# Side-chain replacements in a minibinder for a MoaD/ThiS family protein

The target was a bacterial MoaD/ThiS family protein.

Target sequence: MKVINLQIKFVGIPLKNVKKKDYFLTIKTNQENITLKDVLQALSEKGIYVDLNLPGILVLINGINYQFLGGLHSEIKNGALLVITTFAGGG

Starting binder sequence: SPYNYSDEDLLDAKLGFAQIVLAQQPGFTLADAVRILREIVKRYRDEVLKMSPKEYEDFVRRYAAQ

A model of the two together, with the target as the first chain:
Amino acid sequence: MKVINLQIKFVGIPLKNVKKKDYFLTIKTNQENITLKDVLQALSEKGIYVDLNLPGILVLINGINYQFLGGLHSEIKNGALLVITTFAGGG
Amino acid sequence: SPYNYSDEDLLDAKLGFAQIVLAQQPGFTLADAVRILREIVKRYRDEVLKMSPKEYEDFVRRYAAQ
Repeated sequence: MKVINLQIKFVGIPLKNVKKKDYFLTIKTNQENITLKDVLQALSEKGIYVDLNLPGILVLINGINYQFLGGLHSEIKNGALLVITTFAGGG
Repeated sequence: SPYNYSDEDLLDAKLGFAQIVLAQQPGFTLADAVRILREIVKRYRDEVLKMSPKEYEDFVRRYAAQ
């Protein structure tokens, strides 16, 4: 059992169950590696639904666009910062 | 969104967008794109924060074409 702590910033995304731009997520797991898909699943279990098909959506993992890493299979390490934004046009 | 975004939050999002634009340029690796963008933000922070999305996209493309 290990504990993964994440900070997630929501920029330009109106989510009903997210009252603040900064969301702190704790995942307790027996898995050796956690992916972005696992993080999105954990968010959904807390009522936070992120639609990656939303036009202009970007996910940054420690500042790097997830599409340049492994997409949904991108590894998420303890202490990661995720930025989830619809800032596709530069803001 | 009605959240109170800091300048750093807005810059983070602009950094993400520009990665896609710069990665389209011949010869740029992702690491080079991120490094160059950080240089742009360091030198043009106040200007970047004032730019509209269209102005920022045009700025990034023009910088990449130099």

Every structure and binding outcome described here was computed, and none was observed in an experiment.

## The first helix and neighbouring contacts

Step 1 was K14L, and against the starting design its predicted binding was weaker. Binder K14, in the first helix, had rested against target F87, while the leucine variant could not be placed reliably on the target. Leucine can suit an aromatic neighbour, but it is shorter than lysine, branched and uncharged, so the position may have needed reach or a polar tip. The starting design was kept.

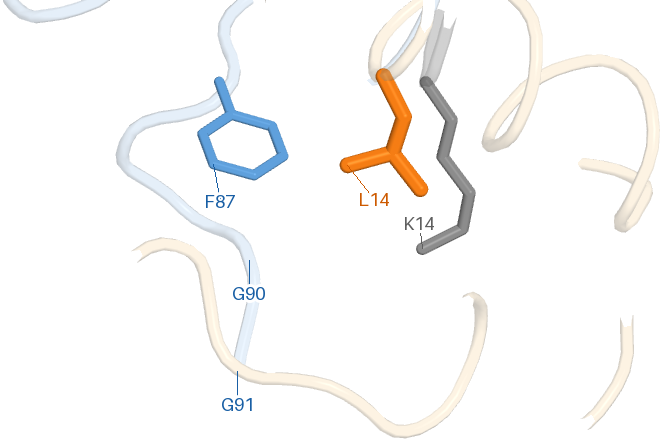
K14L is shown near target F87, G90 and G91, with the old side chain in gray, the new one in orange and target residues in blue. Only one of the repeated predictions is pictured each time, with dashes for its possible hydrogen bonds; the text follows the consensus of the predictions, so the two can differ.

Step 2 introduced D12Y/P53L, and owing to this pair the modelled complex weakened. Binder D12 had formed a salt bridge with target K9 and lain against target V83, while P53, in the binder's third helix, had touched target G91. Tyrosine removed the charge needed for that salt bridge, and leucine replaced a rigid ring with a more flexible side chain. No dependable binding mode emerged, and the loss could not be assigned to either replacement.

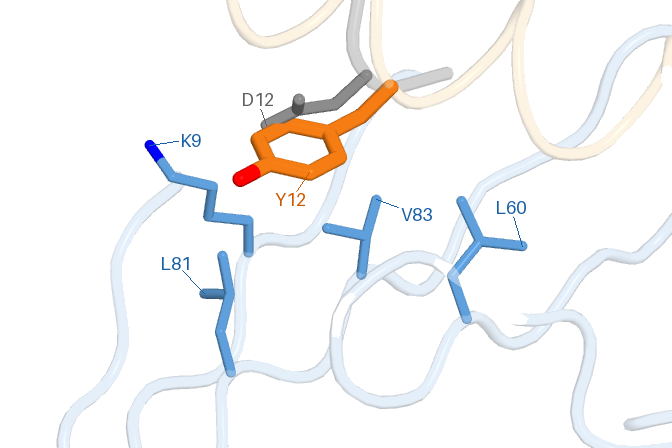
D12Y is shown with target K9, L60, L81 and V83.

In step 3 the replacement was G16P, and the computed binding call was weaker than for the starting design. Binder G16 had only grazed target L58, L60 and N65, and with proline there the binder's placement became uncertain. Glycine may have let the first helix approach this surface closely. Proline adds bulk and lacks the backbone NH that a helix uses for hydrogen bonding, and either feature could have mattered.

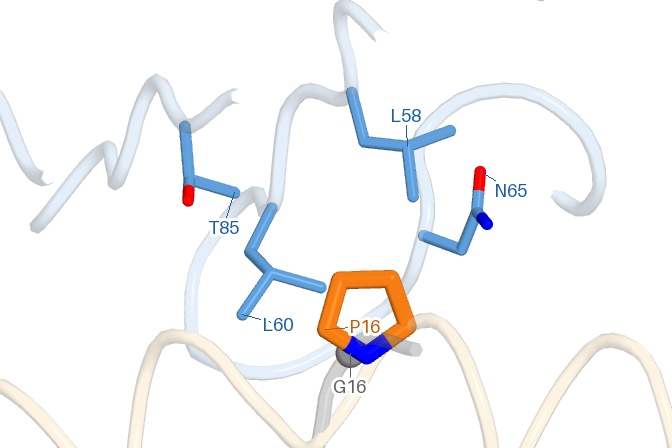
G16P is shown with target L58, L60, N65 and T85.

Step 4 compared A13L/L30K with the starting design, and predicted binding was weaker. Binder A13 had sat against target T85, and L30, in the binder's second helix, had covered target I64 and F68. The pair enlarged one nonpolar side chain and put a charge beside a hydrophobic patch. Without a trustworthy model of the complex, neither change could be singled out, and the pair was not kept.

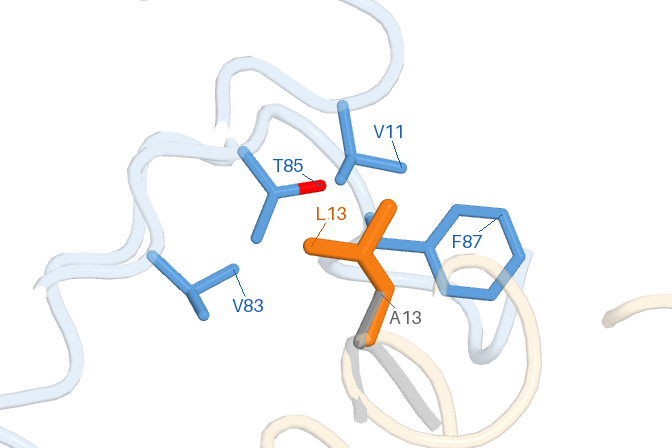
A13L is shown with target V11, V83, T85 and F87, with the variant laid onto the earlier design's pose.

Step 5 made Y3M/Q19K, and with these replacements the complex was predicted to weaken. Y3, in the binder's N-terminal loop, had hydrogen-bonded to the backbone of target V18 and lain along target V18 through K21. Binder Q19 had hydrogen-bonded to the backbone of target G63 and N65 while touching target I64 and F68. Methionine lacks tyrosine's ring and hydroxyl, and lysine cannot both donate and accept hydrogen bonds as glutamine's amide does. Either could have contributed to the variant's lack of a well-defined position.

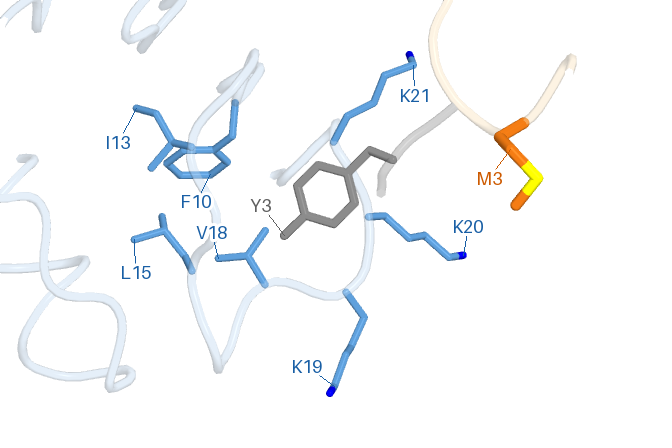
Y3M is shown with target F10 and V18 through K21, with the variant laid onto the earlier design's pose.

For step 6, A23E, the call was a predicted weakening relative to the starting design. The methyl group of binder A23 had met the ring of target F68, whereas the glutamate variant gave no reliable arrangement. A larger, negatively charged side chain was probably hard to accommodate against that nonpolar ring. The starting design remained the best design so far.

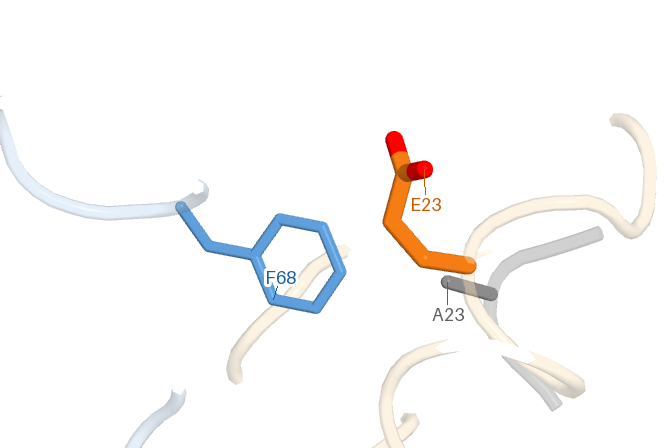
A23E is shown beside target F68.

## Around target F87 and F68, and binder position 18

Step 7 set A13L/P53L against the starting design, and predicted binding was stronger. Binder L13 kept alanine's contact with target T85 and also reached target F87 and G91. Binder L53 kept proline's contact with target G91 and added target F87, although binder Y5 lost touch with target K21. The leucines thus met the same aromatic ring from different helices, which plausibly improved nonpolar burial. Each had appeared earlier in a pair predicted to be weaker, so the benefit could be credited only to the combination. Both were carried forward.

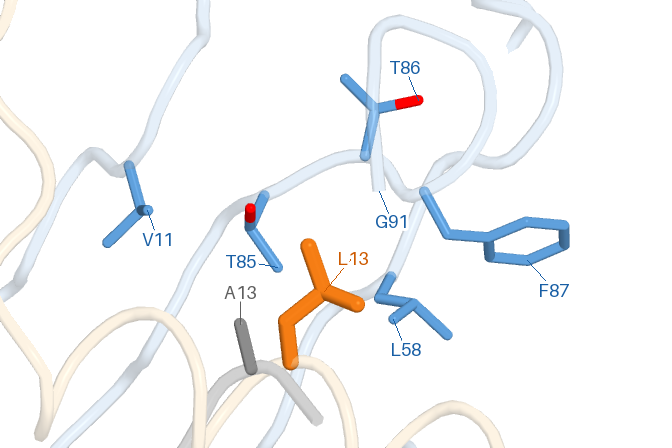
A13L is shown with target V11, L58, T85, T86, F87 and G91.

Step 8 added L30K, and owing to it the modelled complex strengthened. Binder K30 still touched target F68, as the hydrocarbon part of a lysine can, but gave up leucine's contact with target I64. Binder V34 now met target I64 instead, and binder I20 reached target F87, suggesting a small resettling of the helices. This design differed from that of step 4 only by P53L, so the A13L/L30K pair apparently depended on the residue at position 53. K30 was kept.

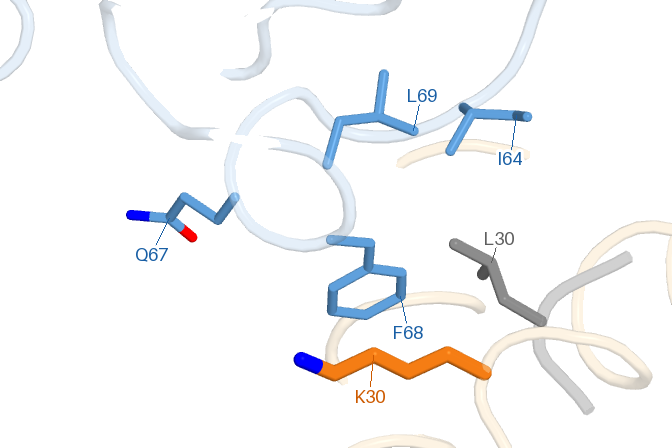
L30K is shown with target I64, Q67, F68 and L69.

In step 9 the replacement was A18G, and the computed call was a large improvement over the best design so far. Neither alanine nor glycine at this first-helix position made a persistent contact with the target. Elsewhere, binder Y5 gained a hydrogen bond to the backbone of target G12 and binder V34 reached target F68, while binder Q19 lost its contact with target I64. Removing the methyl group may have changed how the binder's helices fitted together, but the contacts did not explain the size of the gain. G18 was carried forward.

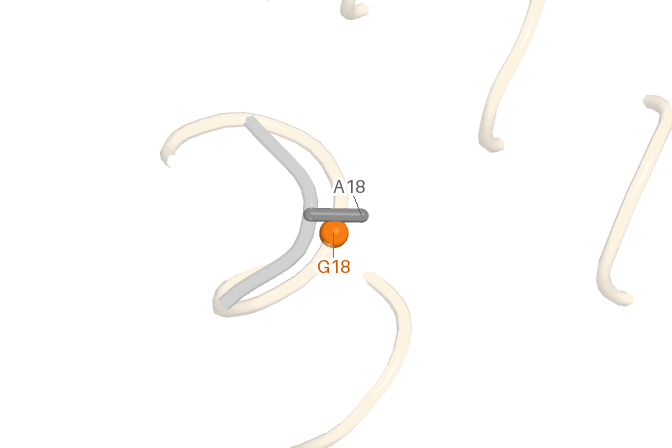
A18G is shown with no target residue close enough to be drawn.

## The first helix opposite target K9 and the G63 loop

Step 10 was E8R/Q19F, and against the best design so far its predicted binding was much weaker. Binder E8 had only brushed target K9, and arginine put a like charge near that lysine. Binder Q19 had been hydrogen-bonding to the backbone of target G63 and N65 and touching target F68, and a phenylalanine side chain cannot make those bonds. The variant had no dependable placement, and the effects of the replacements could not be separated.

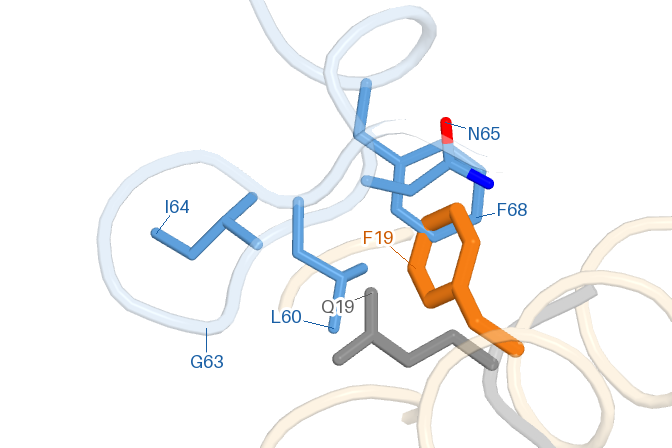
Q19F is shown with target L60, G63, I64, N65 and F68, with the variant laid onto the earlier design's pose.

Step 11 made Q19H alone, and with it the modelled complex weakened greatly. No credible binding mode replaced the one in which glutamine had bonded to the backbone of target G63 and N65. Histidine can also donate and accept hydrogen bonds, but its rigid ring presents those groups at different distances and angles. Polarity alone therefore seemed insufficient at this position.

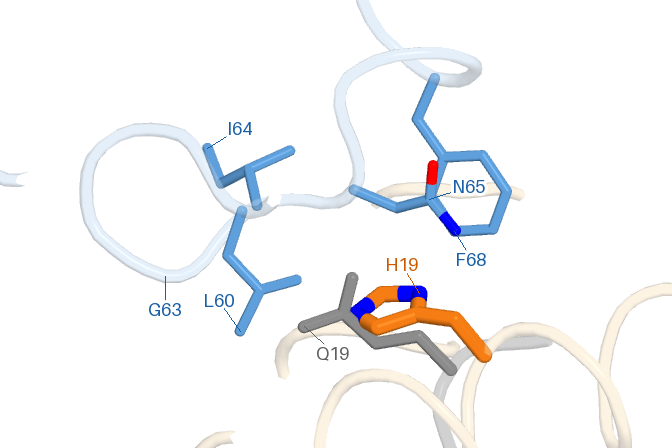
Q19H is shown with target L60, G63, I64, N65 and F68, with the variant laid onto the earlier design's pose.

For step 12, Q19L, the predicted call was far weaker than for the best design so far, and the binder's position was again unresolved. Leucine might have suited target F68, but it offered nothing to the backbone of target G63 and N65. Every variant lacking Q19 had fared worse, including those with no other change. The likeliest reading was that this loop of the target required the reach and geometry of glutamine's amide, and Q19 stayed.

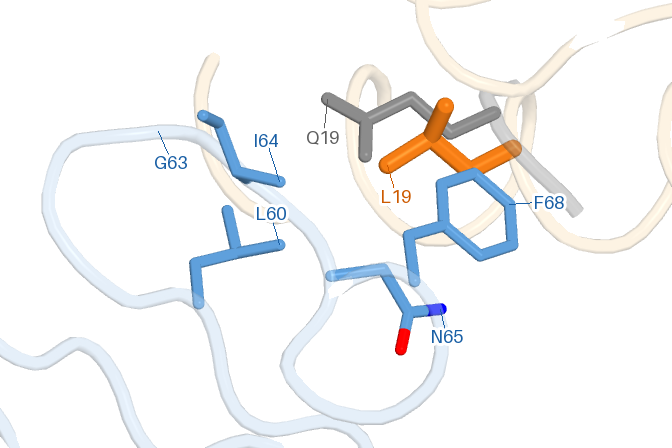
Q19L is shown with target L60, G63, I64, N65 and F68, with the variant laid onto the earlier design's pose.

Step 13 compared D12Y alone with the best design so far, and predicted binding was about equivalent. Binder Y12 gave up the salt bridge with target K9 but lay against that lysine, kept target V83 and reached target L81. Binder N4 gained a backbone hydrogen bond with target K21, and binder L13 touched target F87. Meanwhile binder Y5 lost its bond to target G12, and binder D9 lost a close contact with target K21. Broader packing appeared to offset the lost charge pair, at least in this background. D12 was retained.

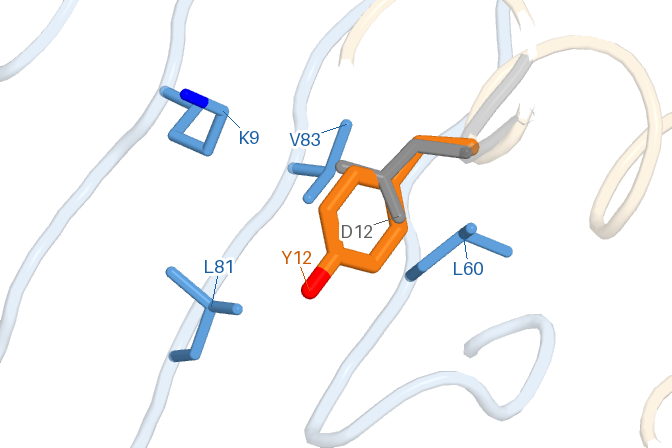
D12Y is shown with target K9, L60, L81 and V83.

Step 14 introduced G16K, and owing to it the complex was predicted to weaken sharply. Binder G16 had made only glancing contact with target L58, L60 and N65, and the lysine variant could not be positioned with any certainty. Lysine suits a helix far better than proline, yet both were unfavourable here. This pointed to a shortage of room against a largely nonpolar surface, and G16 stayed.

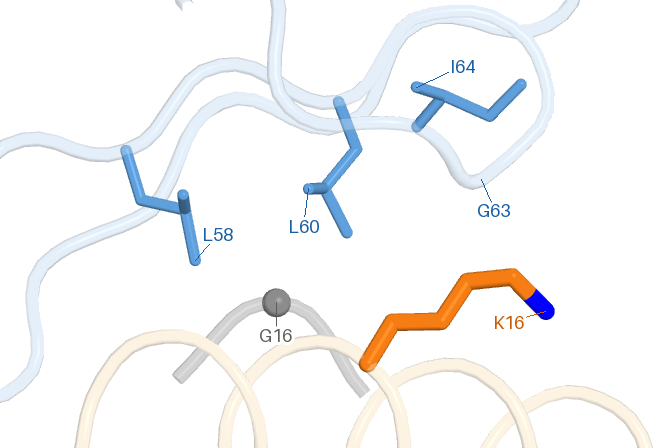
G16K is shown with target L58, L60, G63 and I64.

## The target's C-terminal stretch and the F68 patch

In step 15 the replacement was K14R, and the computed binding call was essentially unchanged. By this stage binder K14 had no lasting target contact, whereas arginine hydrogen-bonded to the backbone of target G91. Binder L13 and L53 gained contacts with target G91 and G90 respectively, but L13 left target T85 and binder Y5 lost its bond to target G12. Taken with K14L, this suggested that a long, basic side chain suited the position, although the extra hydrogen bond brought no net gain. K14 was retained.

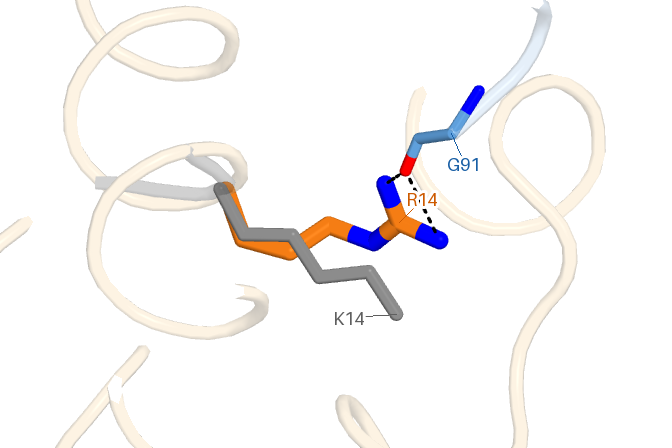
K14R is shown beside target G91.

Step 16 was K30P, and against the best design so far its predicted binding was about the same. Proline touched target F68 just as lysine had. Binder Y3, L13 and Q19 gained contacts with target G12, F87 and I64 respectively. In exchange, binder V34 left target F68, and binder Y5 and R38 lost their hydrogen bonds to the backbone of target G12 and N62. The earlier benefit of L30K thus seemed not to require a positive charge. K30 stayed.

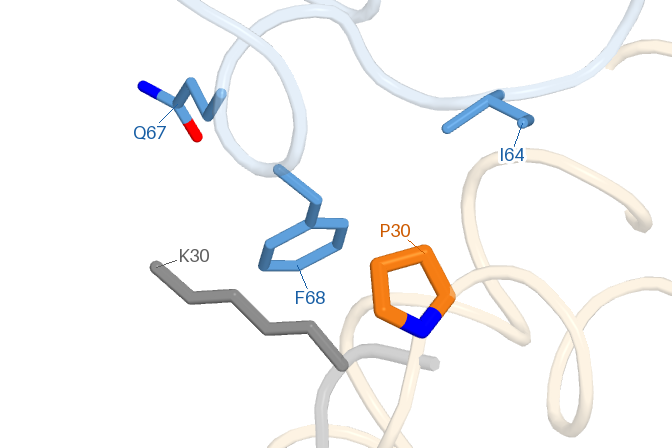
K30P is shown with target I64, Q67 and F68.

Step 17 made L13I, and with it the modelled complex strengthened. Binder L13 had been resting on target T85, and isoleucine touched both target T85 and F87. Binder Y3 gained contacts with target V11 and G12, while binder Y5 lost its bond to target G12 and binder D9 lost a salt bridge with target K9. Isoleucine is the same size as leucine but branches closer to the backbone, a shape that may have fitted this surface better. I13 was kept.

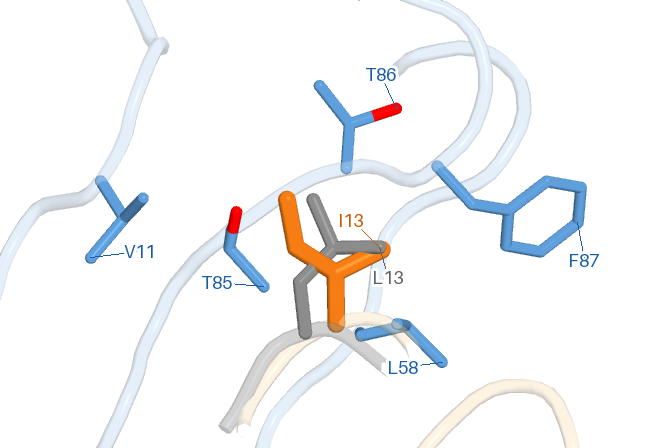
L13I is shown with target V11, L58, T85, T86 and F87.

## The interface as a whole

The best design overall came from step 17 and carried A13I/A18G/L30K/P53L. It was predicted to bind much more strongly than the starting design, with a confidently modelled interface.

Final binder sequence: SPYNYSDEDLLDIKLGFGQIVLAQQPGFTKADAVRILREIVKRYRDEVLKMSLKEYEDFVRRYAAQ

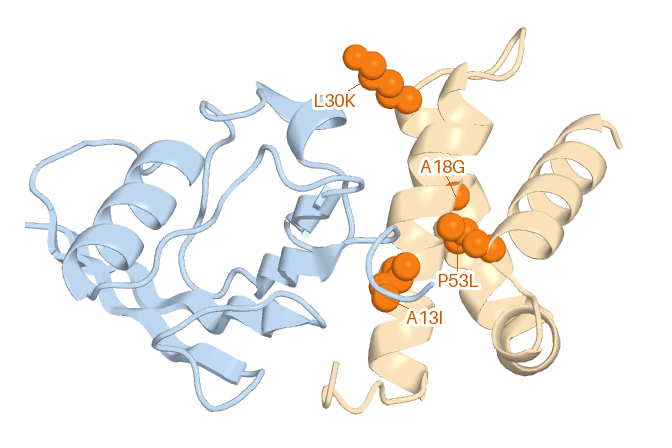
The whole final complex is shown with the target in pale blue, the binder in pale orange and the side chains that differ from the start as orange spheres.

The predictions favoured nonpolar contact around the target's aromatic residues F87 and F68. Binder I13, F17 and L53 gathered around target F87, with isoleucine preferred to leucine at position 13. Binder A23, K30 and V34 met target F68, and V34 also covered target I64. Position 23 did better with a small nonpolar residue than with glutamate, while position 30 accepted lysine or proline.

The clearest polar preference was for glutamine at binder position 19, bonded to the backbone of target G63 and N65. Nearby, binder R38 bonded to the backbone of target N62, and binder L15 lay against target L60 and G63. At the N-terminal end, binder Y3 and Y5 covered target V11 and G12, with Y3 bonded to the backbone of target F10. Binder D9 and D12 paired with target K21 and K9 respectively, although tyrosine could stand in at position 12.

The predictions also favoured glycine at binder position 16, probably for close approach, and at position 18, for reasons that remained unclear. They argued against replacing Q19, adding bulk at position 16, placing glutamate at 23 or exchanging the long basic residue at 14 for leucine.